Changes to a nanobody designed against a plant SANT domain-containing protein

The target was a SANT domain-containing protein from flowering plants (Mesangiospermae), and the sequence used may be just one domain of it. The binding site lay mostly on helices, where a hydrophobic patch was bordered by polar and charged side chains.

Target sequence: MASSWTQRQNKLFEQALALYDRETPDRWQNVANVVGKSVEDVKRHYEILKEDIKRIEHGQVPFPRY

Starting binder, a 123-residue nanobody (VHH): EVQLVESGGGLVQPGRSLTLSCAASGFTLSIYLMGWYRQAPGKQRELVAAILFDITSYADSVKGRFTISRDNAKNSIYLQMNSLRPEDTALYYCAKRKTPPSSPSWGDGYYYWGQGTQVTVSS

All structures and shifts in binding described here are computed predictions, and none was measured. Residues are numbered sequentially along each chain, not by an antibody scheme.

In the starting model, the binder's CDR2 laid Leu52, Phe53 and Ile55 across a patch that included target Leu17, Leu49 and Ile53. Leu33 of CDR1 and Trp106 of CDR3 also met target Ile53, while Pro101 and Ser102 of CDR3 lay against target Glu14. Each mutant was made from and compared with the best design so far, called the parent.

The first mutant combined Phe53 to Tyr with Asp54 to Gln in CDR2. Phe53 had rested against target Glu14, Leu17, Ala18 and Leu49, while Asp54 had formed a salt bridge with target Arg27 and a hydrogen bond with Tyr46. The mutant greatly underperformed the parent in silico. The new tyrosine lost target Ala18, and the glutamine hydrogen-bonded to target Arg27 and the Leu17 backbone. Either the added hydroxyl or the longer, uncharged amide may have spoiled the fit.

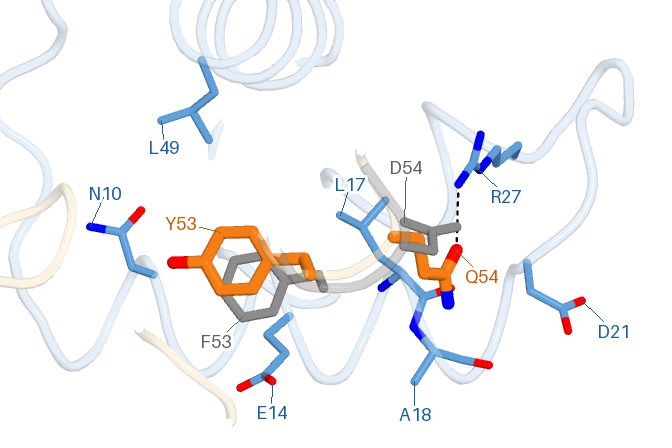
Phe53 to Tyr and Asp54 to Gln near target Leu17, Ala18 and Arg27, with the old binder laid onto the new pose, old side chains gray, new ones orange and target residues blue. Throughout, dashed lines are the polar contacts of just the one model drawn; the text follows the consensus of the predictions, so the two can differ.

In CDR1, Ile31 to Ser replaced a side chain that only grazed target Glu14 and Ala18. The computed result was about level with the parent. Serine grazed the same residues, suggesting that this peripheral position contributed little.

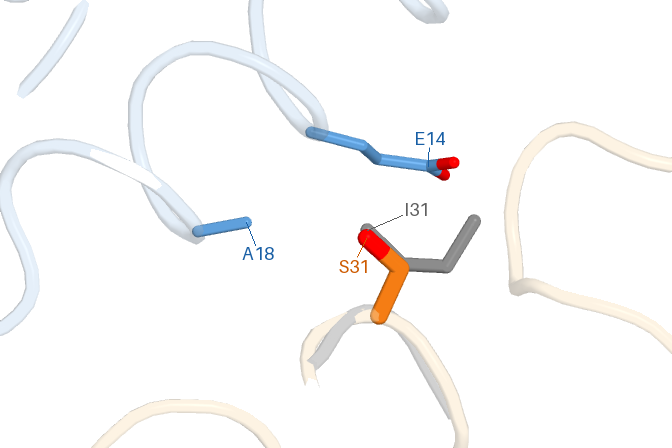
Ile31 to Ser beside target Glu14 and Ala18.

Pro104 to Ala altered a CDR3 residue in faint contact with target Gln7. It made little difference in silico. Alanine had no lasting contact, but the backbone of binder Ser102 gained a hydrogen bond to target Gln7. The proline ring appeared dispensable here.

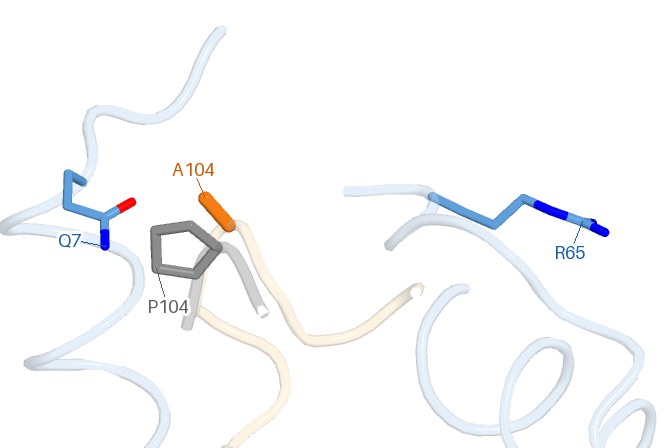
Pro104 to Ala with target Gln7 and Arg65.

Asp54 to Gly removed the CDR2 carboxylate that bonded to target Arg27 and Tyr46 and sat near the like-charged Glu23. This mutant roughly matched the parent. The backbone of binder Phe53 now hydrogen-bonded to target Arg27 and Tyr46. Those bonds, along with relief from repulsion, may have offset the lost salt bridge.

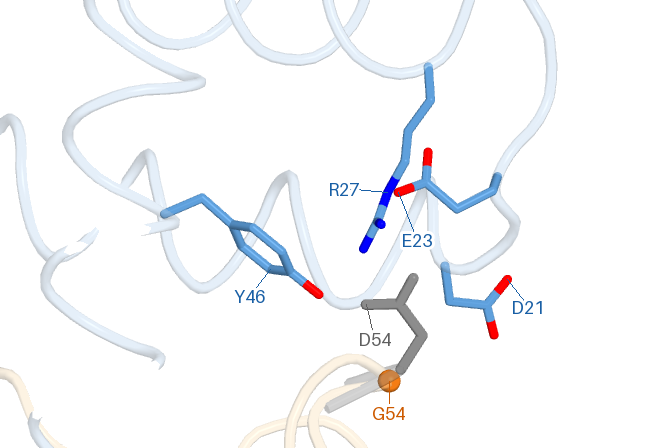
Asp54 to Gly among target Glu23, Arg27 and Tyr46.

Leu33 to Ile moved the branch point of a CDR1 side chain that leaned on target Ile53. In silico, the mutant underperformed. The isoleucine kept that contact, binder Trp106 lost its own with the same residue, and framework Tyr37 reached target Val61. These shifts did not clearly explain the decline.

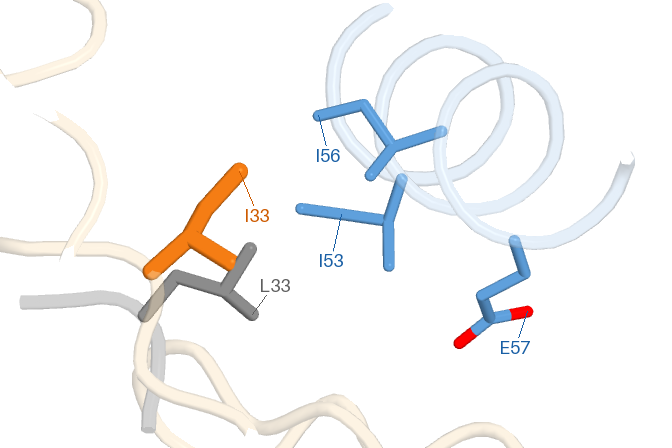
Leu33 to Ile facing target Ile53, Ile56 and Glu57.

Phe53 to Arg was paired with Ser102 to Ile. The CDR2 phenylalanine had covered the patch around target Leu17, and the CDR3 serine had touched target Asn10 and Lys11 and hydrogen-bonded to Glu14. The pair underperformed by a wide margin, and the binder could not be placed reliably on the target. Putting a charge on a hydrophobic patch was a plausible cause, though neither change was tested alone.

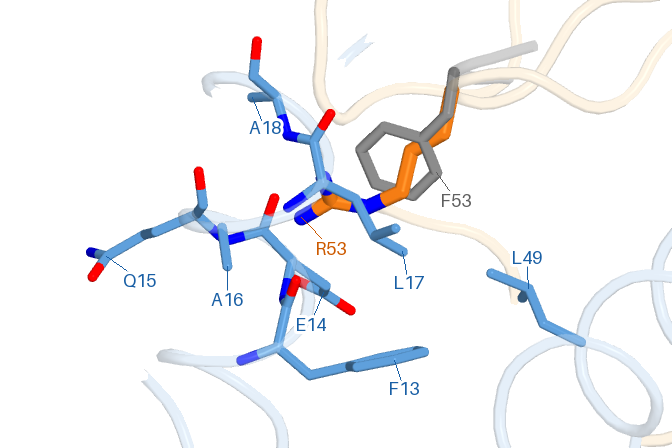
Phe53 to Arg, laid onto the earlier design's pose, near target Glu14, Leu17, Ala18 and Leu49.

Asp54 to Ile put a branched hydrocarbon in place of the binder's partner for target Arg27 and Tyr46. The parent far outperformed it in silico. Isoleucine pressed against target Asp21, Glu23, Arg27 and Tyr46 without any polar bond. Since glycine had been tolerated, the trouble was probably greasy bulk among charged groups more than the missing aspartate.

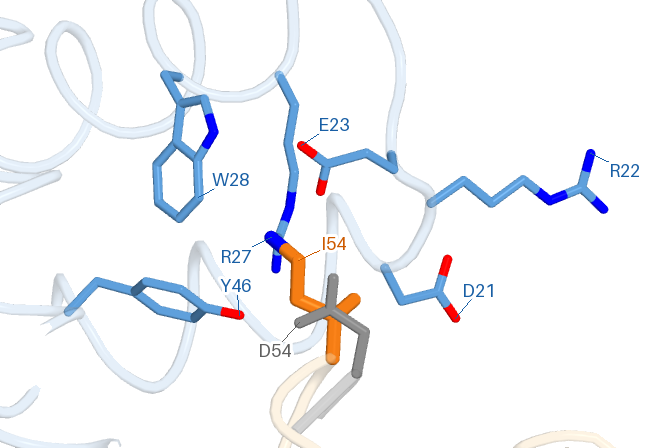
Asp54 to Ile among target Asp21, Glu23, Arg27 and Tyr46.

The next mutant carried Pro101 to Val and Asp108 to Ser, both in CDR3. Pro101 had lain against target Glu14 and Leu49, whereas Asp108 had no persistent partner. Predicted binding was essentially unchanged. Valine kept the proline's contacts and added a backbone hydrogen bond to target Glu14, and Ser108 stayed out of the interface, so the pair seemed to disturb little.

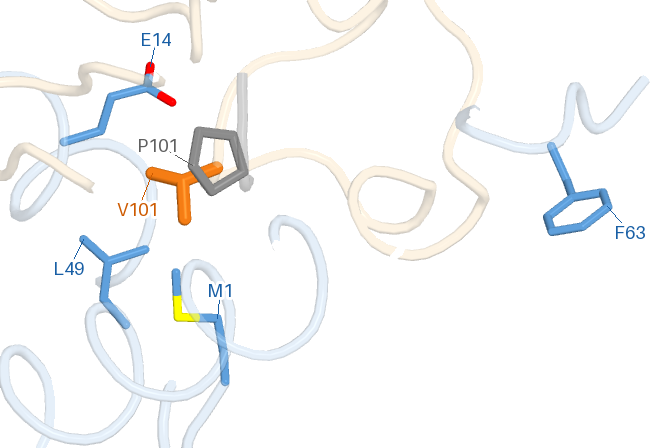
Pro101 to Val near target Glu14, Leu49 and Phe63.

Phe53 to Met exchanged the CDR2 ring that spanned target Glu14, Leu17, Ala18 and Leu49 for a flexible chain. This single change underperformed heavily in silico. Methionine reached only target Glu14 and Leu17, and the binder shifted position. Hydrophobicity alone was apparently not enough, and the broad, rigid ring may have been what seated the loop.

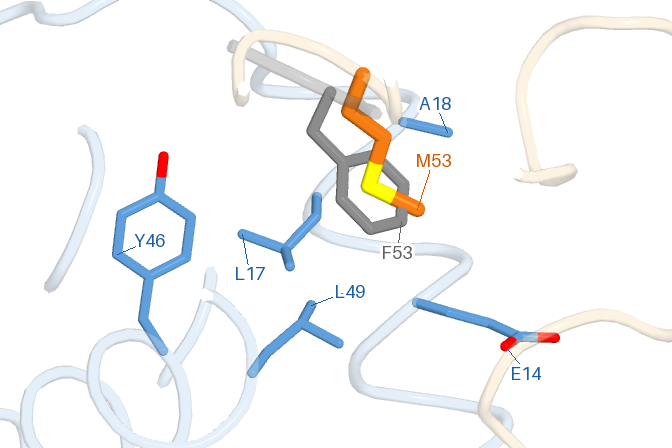
Phe53 to Met with target Glu14, Leu17, Ala18 and Leu49.

Ile55 to Met in CDR2 came with Pro101 to Arg in CDR3. Ile55 had nestled among target Tyr46, Leu49, Lys50 and Ile53, and Pro101 against target Glu14 and Leu49. Together they underperformed the parent. Methionine lost target Ile53, while arginine made a salt bridge with target Asp52. Poorer hydrophobic packing or the cost of fitting a long arginine could have outweighed that bridge.

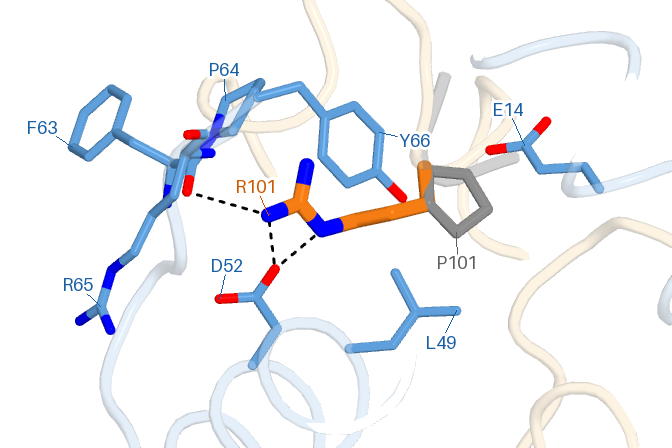
Pro101 to Arg near target Glu14, Leu49, Asp52 and Pro64.

Pro100 to His changed a CDR3 residue that merely brushed target Glu14. The parent outperformed this mutant in silico. Histidine gained a hydrogen bond to that glutamate, so the contacts did not account for the result. The proline may have helped hold the loop's shape.

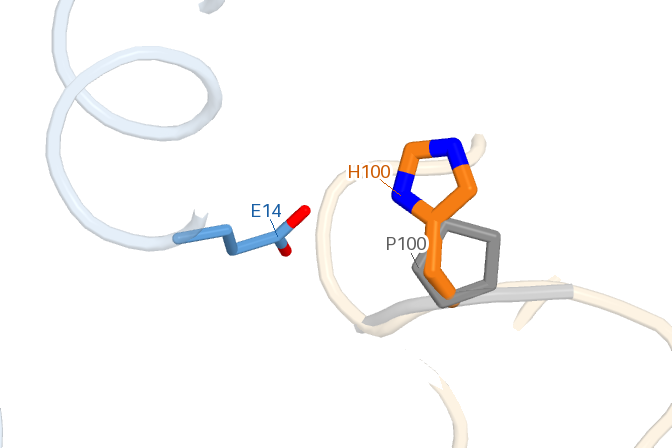
Pro100 to His beside target Glu14.

Pro101 to Ala trimmed the CDR3 side chain lying on target Glu14 and Leu49. Mutant and parent came out about even. Alanine gave up that packing but made a backbone hydrogen bond to target Glu14. Replacing proline frees a backbone NH, which may have compensated.

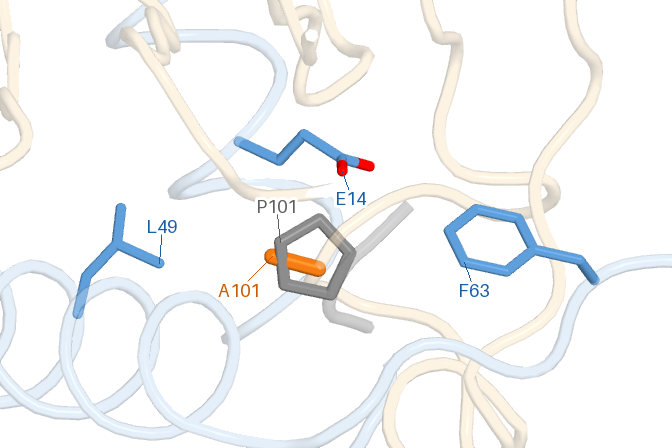
Pro101 to Ala with target Glu14, Leu49 and Phe63.

Ser102 to Ala deleted the CDR3 hydroxyl that hydrogen-bonded to target Glu14. The prediction hardly moved. Alanine still touched target Asn10 and Lys11 and retained the backbone bond to Glu14, which suggested that the hydroxyl was worth little.

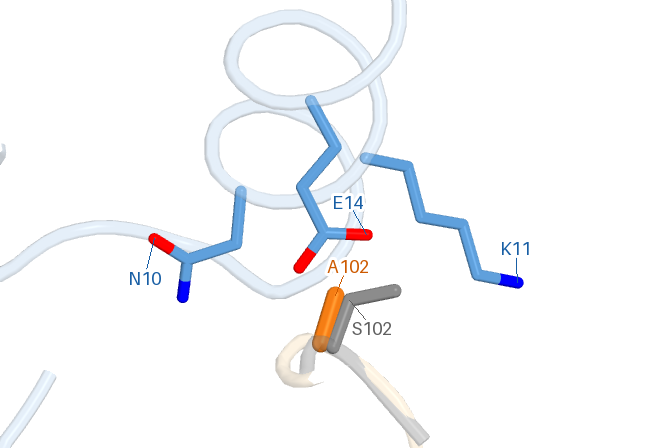
Ser102 to Ala against target Asn10, Lys11 and Glu14.

Ser57 to Asn in CDR2 was combined with Arg97 to Lys in CDR3. The serine had hydrogen-bonded to target Glu57, and the arginine had rested on target Ile56. In silico, this mutant was on a par with the parent. Both replacements kept those interactions, probably because they offered similar chemistry, and the asparagine also touched target Lys54.

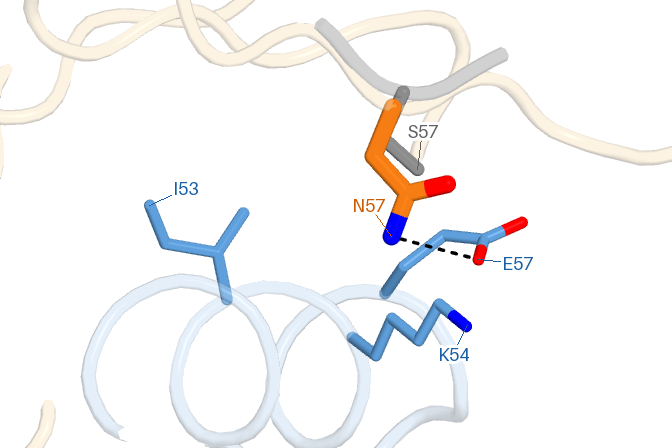
Ser57 to Asn near target Ile53, Lys54 and Glu57.

Pro101 to Leu and Pro104 to Leu were made together in CDR3. The former proline had contacted target Glu14 and Leu49, and the latter had skimmed target Gln7. The mutant underperformed in silico. The binder moved, with Leu101 now against target Asn10, Phe13, His45 and Leu49, and Leu104 against target Gln7. Added bulk or lost loop rigidity may have cost more than the new contacts returned.

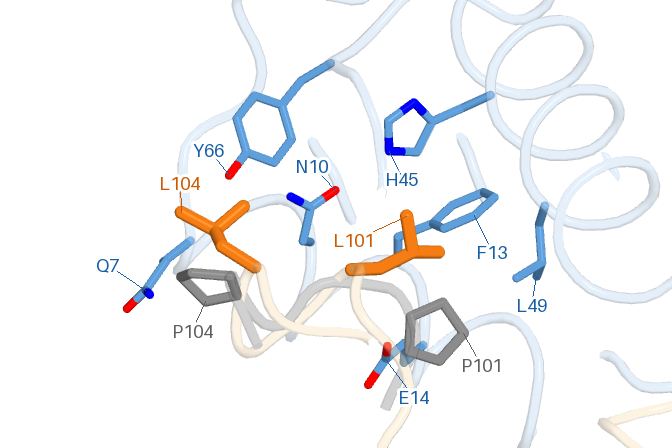
Pro101 to Leu and Pro104 to Leu near target Gln7, Asn10, Phe13 and His45, with the old binder laid onto the new pose.

Ala50 to Asn in CDR2 accompanied Ser102 to Tyr in CDR3. The alanine had touched target Glu57, and the serine had sat by target Asn10, Lys11 and Glu14. This mutant outperformed the starting design in silico and became the parent, with both changes carried forward. Tyrosine kept the backbone bond to target Glu14 and spread over Asn10, Phe13, Glu14, His45 and Tyr66 of the target. Binder Asn50 only grazed target Ile53 and Ile56. The ring's wider coverage was a plausible reason, but the two changes were not separated.

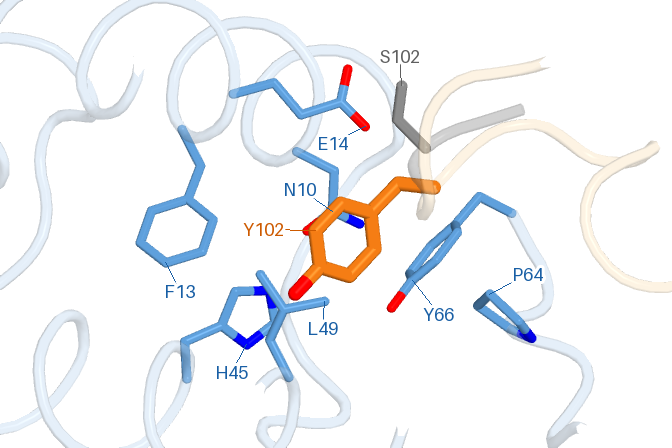
Ser102 to Tyr among target Asn10, Phe13, Glu14, His45 and Tyr66.

Tyr102 to Trp enlarged the CDR3 ring that had reached target Phe13, His45 and Tyr66. It outperformed the new parent in silico and took its place. Tryptophan left those residues to lie along target Gln7, Asn10, Lys11 and Glu14, preserving the backbone bond, and binder Pro104 settled onto target Gln7. The broad indole probably fitted this helix face well, since even polar side chains offer carbon stems for a ring to rest on.

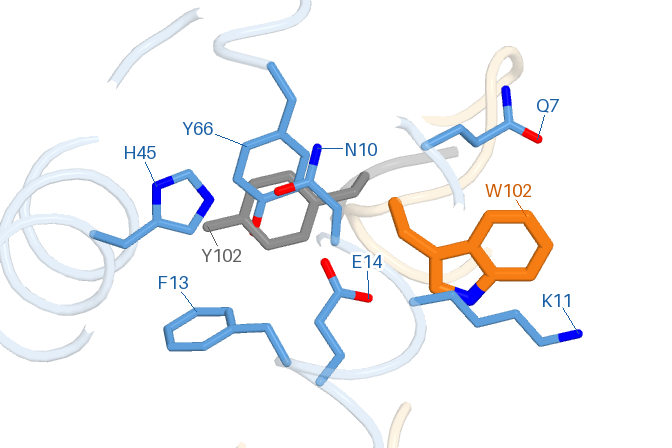
Tyr102 to Trp with target Gln7, Asn10, Lys11 and Glu14.

Trp102 to Ala and Pro104 to Leu replaced the CDR3 indole lying between target Gln7 and Glu14 and the proline touching target Gln7. The combination underperformed in silico, and the parent was retained. Alanine still met target Asn10 and Lys11 and made backbone bonds to Gln7 and Glu14, while leucine scarcely reached target Gln7. Loss of the indole's surface would explain this, although the leucine may have contributed.

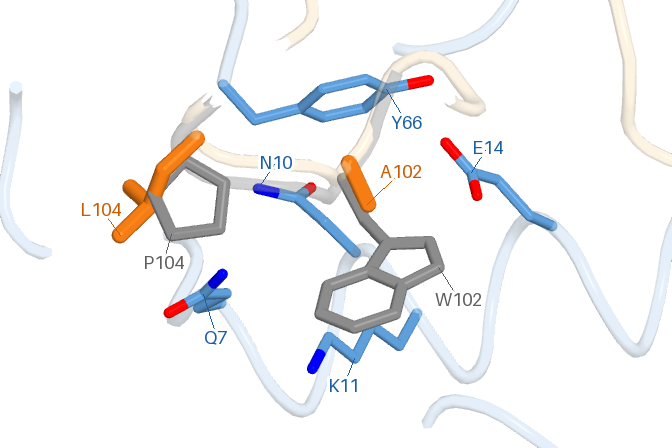
Trp102 to Ala and Pro104 to Leu near target Gln7, Asn10, Lys11 and Glu14.

The best design overall differed from the start by Ala50 to Asn and Ser102 to Trp. It outperformed the starting nanobody in silico, and its interface was predicted with confidence.

Final sequence: EVQLVESGGGLVQPGRSLTLSCAASGFTLSIYLMGWYRQAPGKQRELVANILFDITSYADSVKGRFTISRDNAKNSIYLQMNSLRPEDTALYYCAKRKTPPWSPSWGDGYYYWGQGTQVTVSS

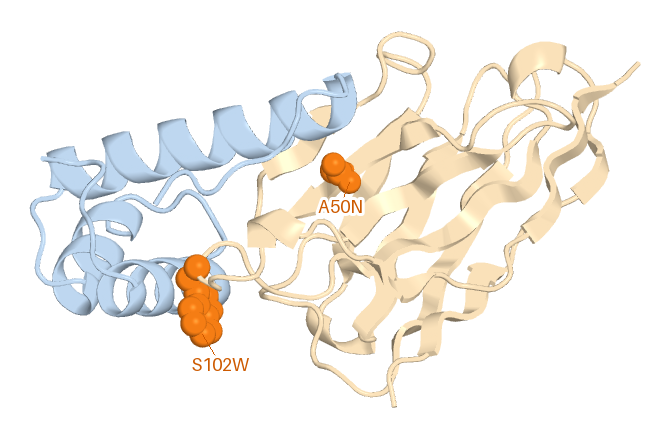
The whole final complex, with the target pale blue, the binder pale orange and the side chains that differ from the start as orange spheres.

The predictions favored a binder that covered target Leu17, Leu49 and Ile53 with closely fitting hydrophobic side chains, supplied by binder Leu33, Leu52, Phe53, Ile55 and Trp106. They also favored a large aromatic at binder position 102, with tryptophan the best of those tried, lying along the target helix from Gln7 to Glu14. Asn50 was carried along without a demonstrated benefit of its own. Binder position 54 suited aspartate or glycine, position 101 accepted compact proline, valine or alanine, and the changes tried at 31, 57, 97 and 108 were tolerated.

The predictions disfavored giving up the binder's Phe53 ring, placing hydrophobic bulk at 54, and putting isoleucine at 33 or histidine at 100. Larger residues at 101, methionine at 55 and leucine at 104 were also suspect, though each was tried only alongside another change. Added hydrogen bonds or salt bridges did not reliably improve predicted binding, and the shape of the packed surface appeared to matter more.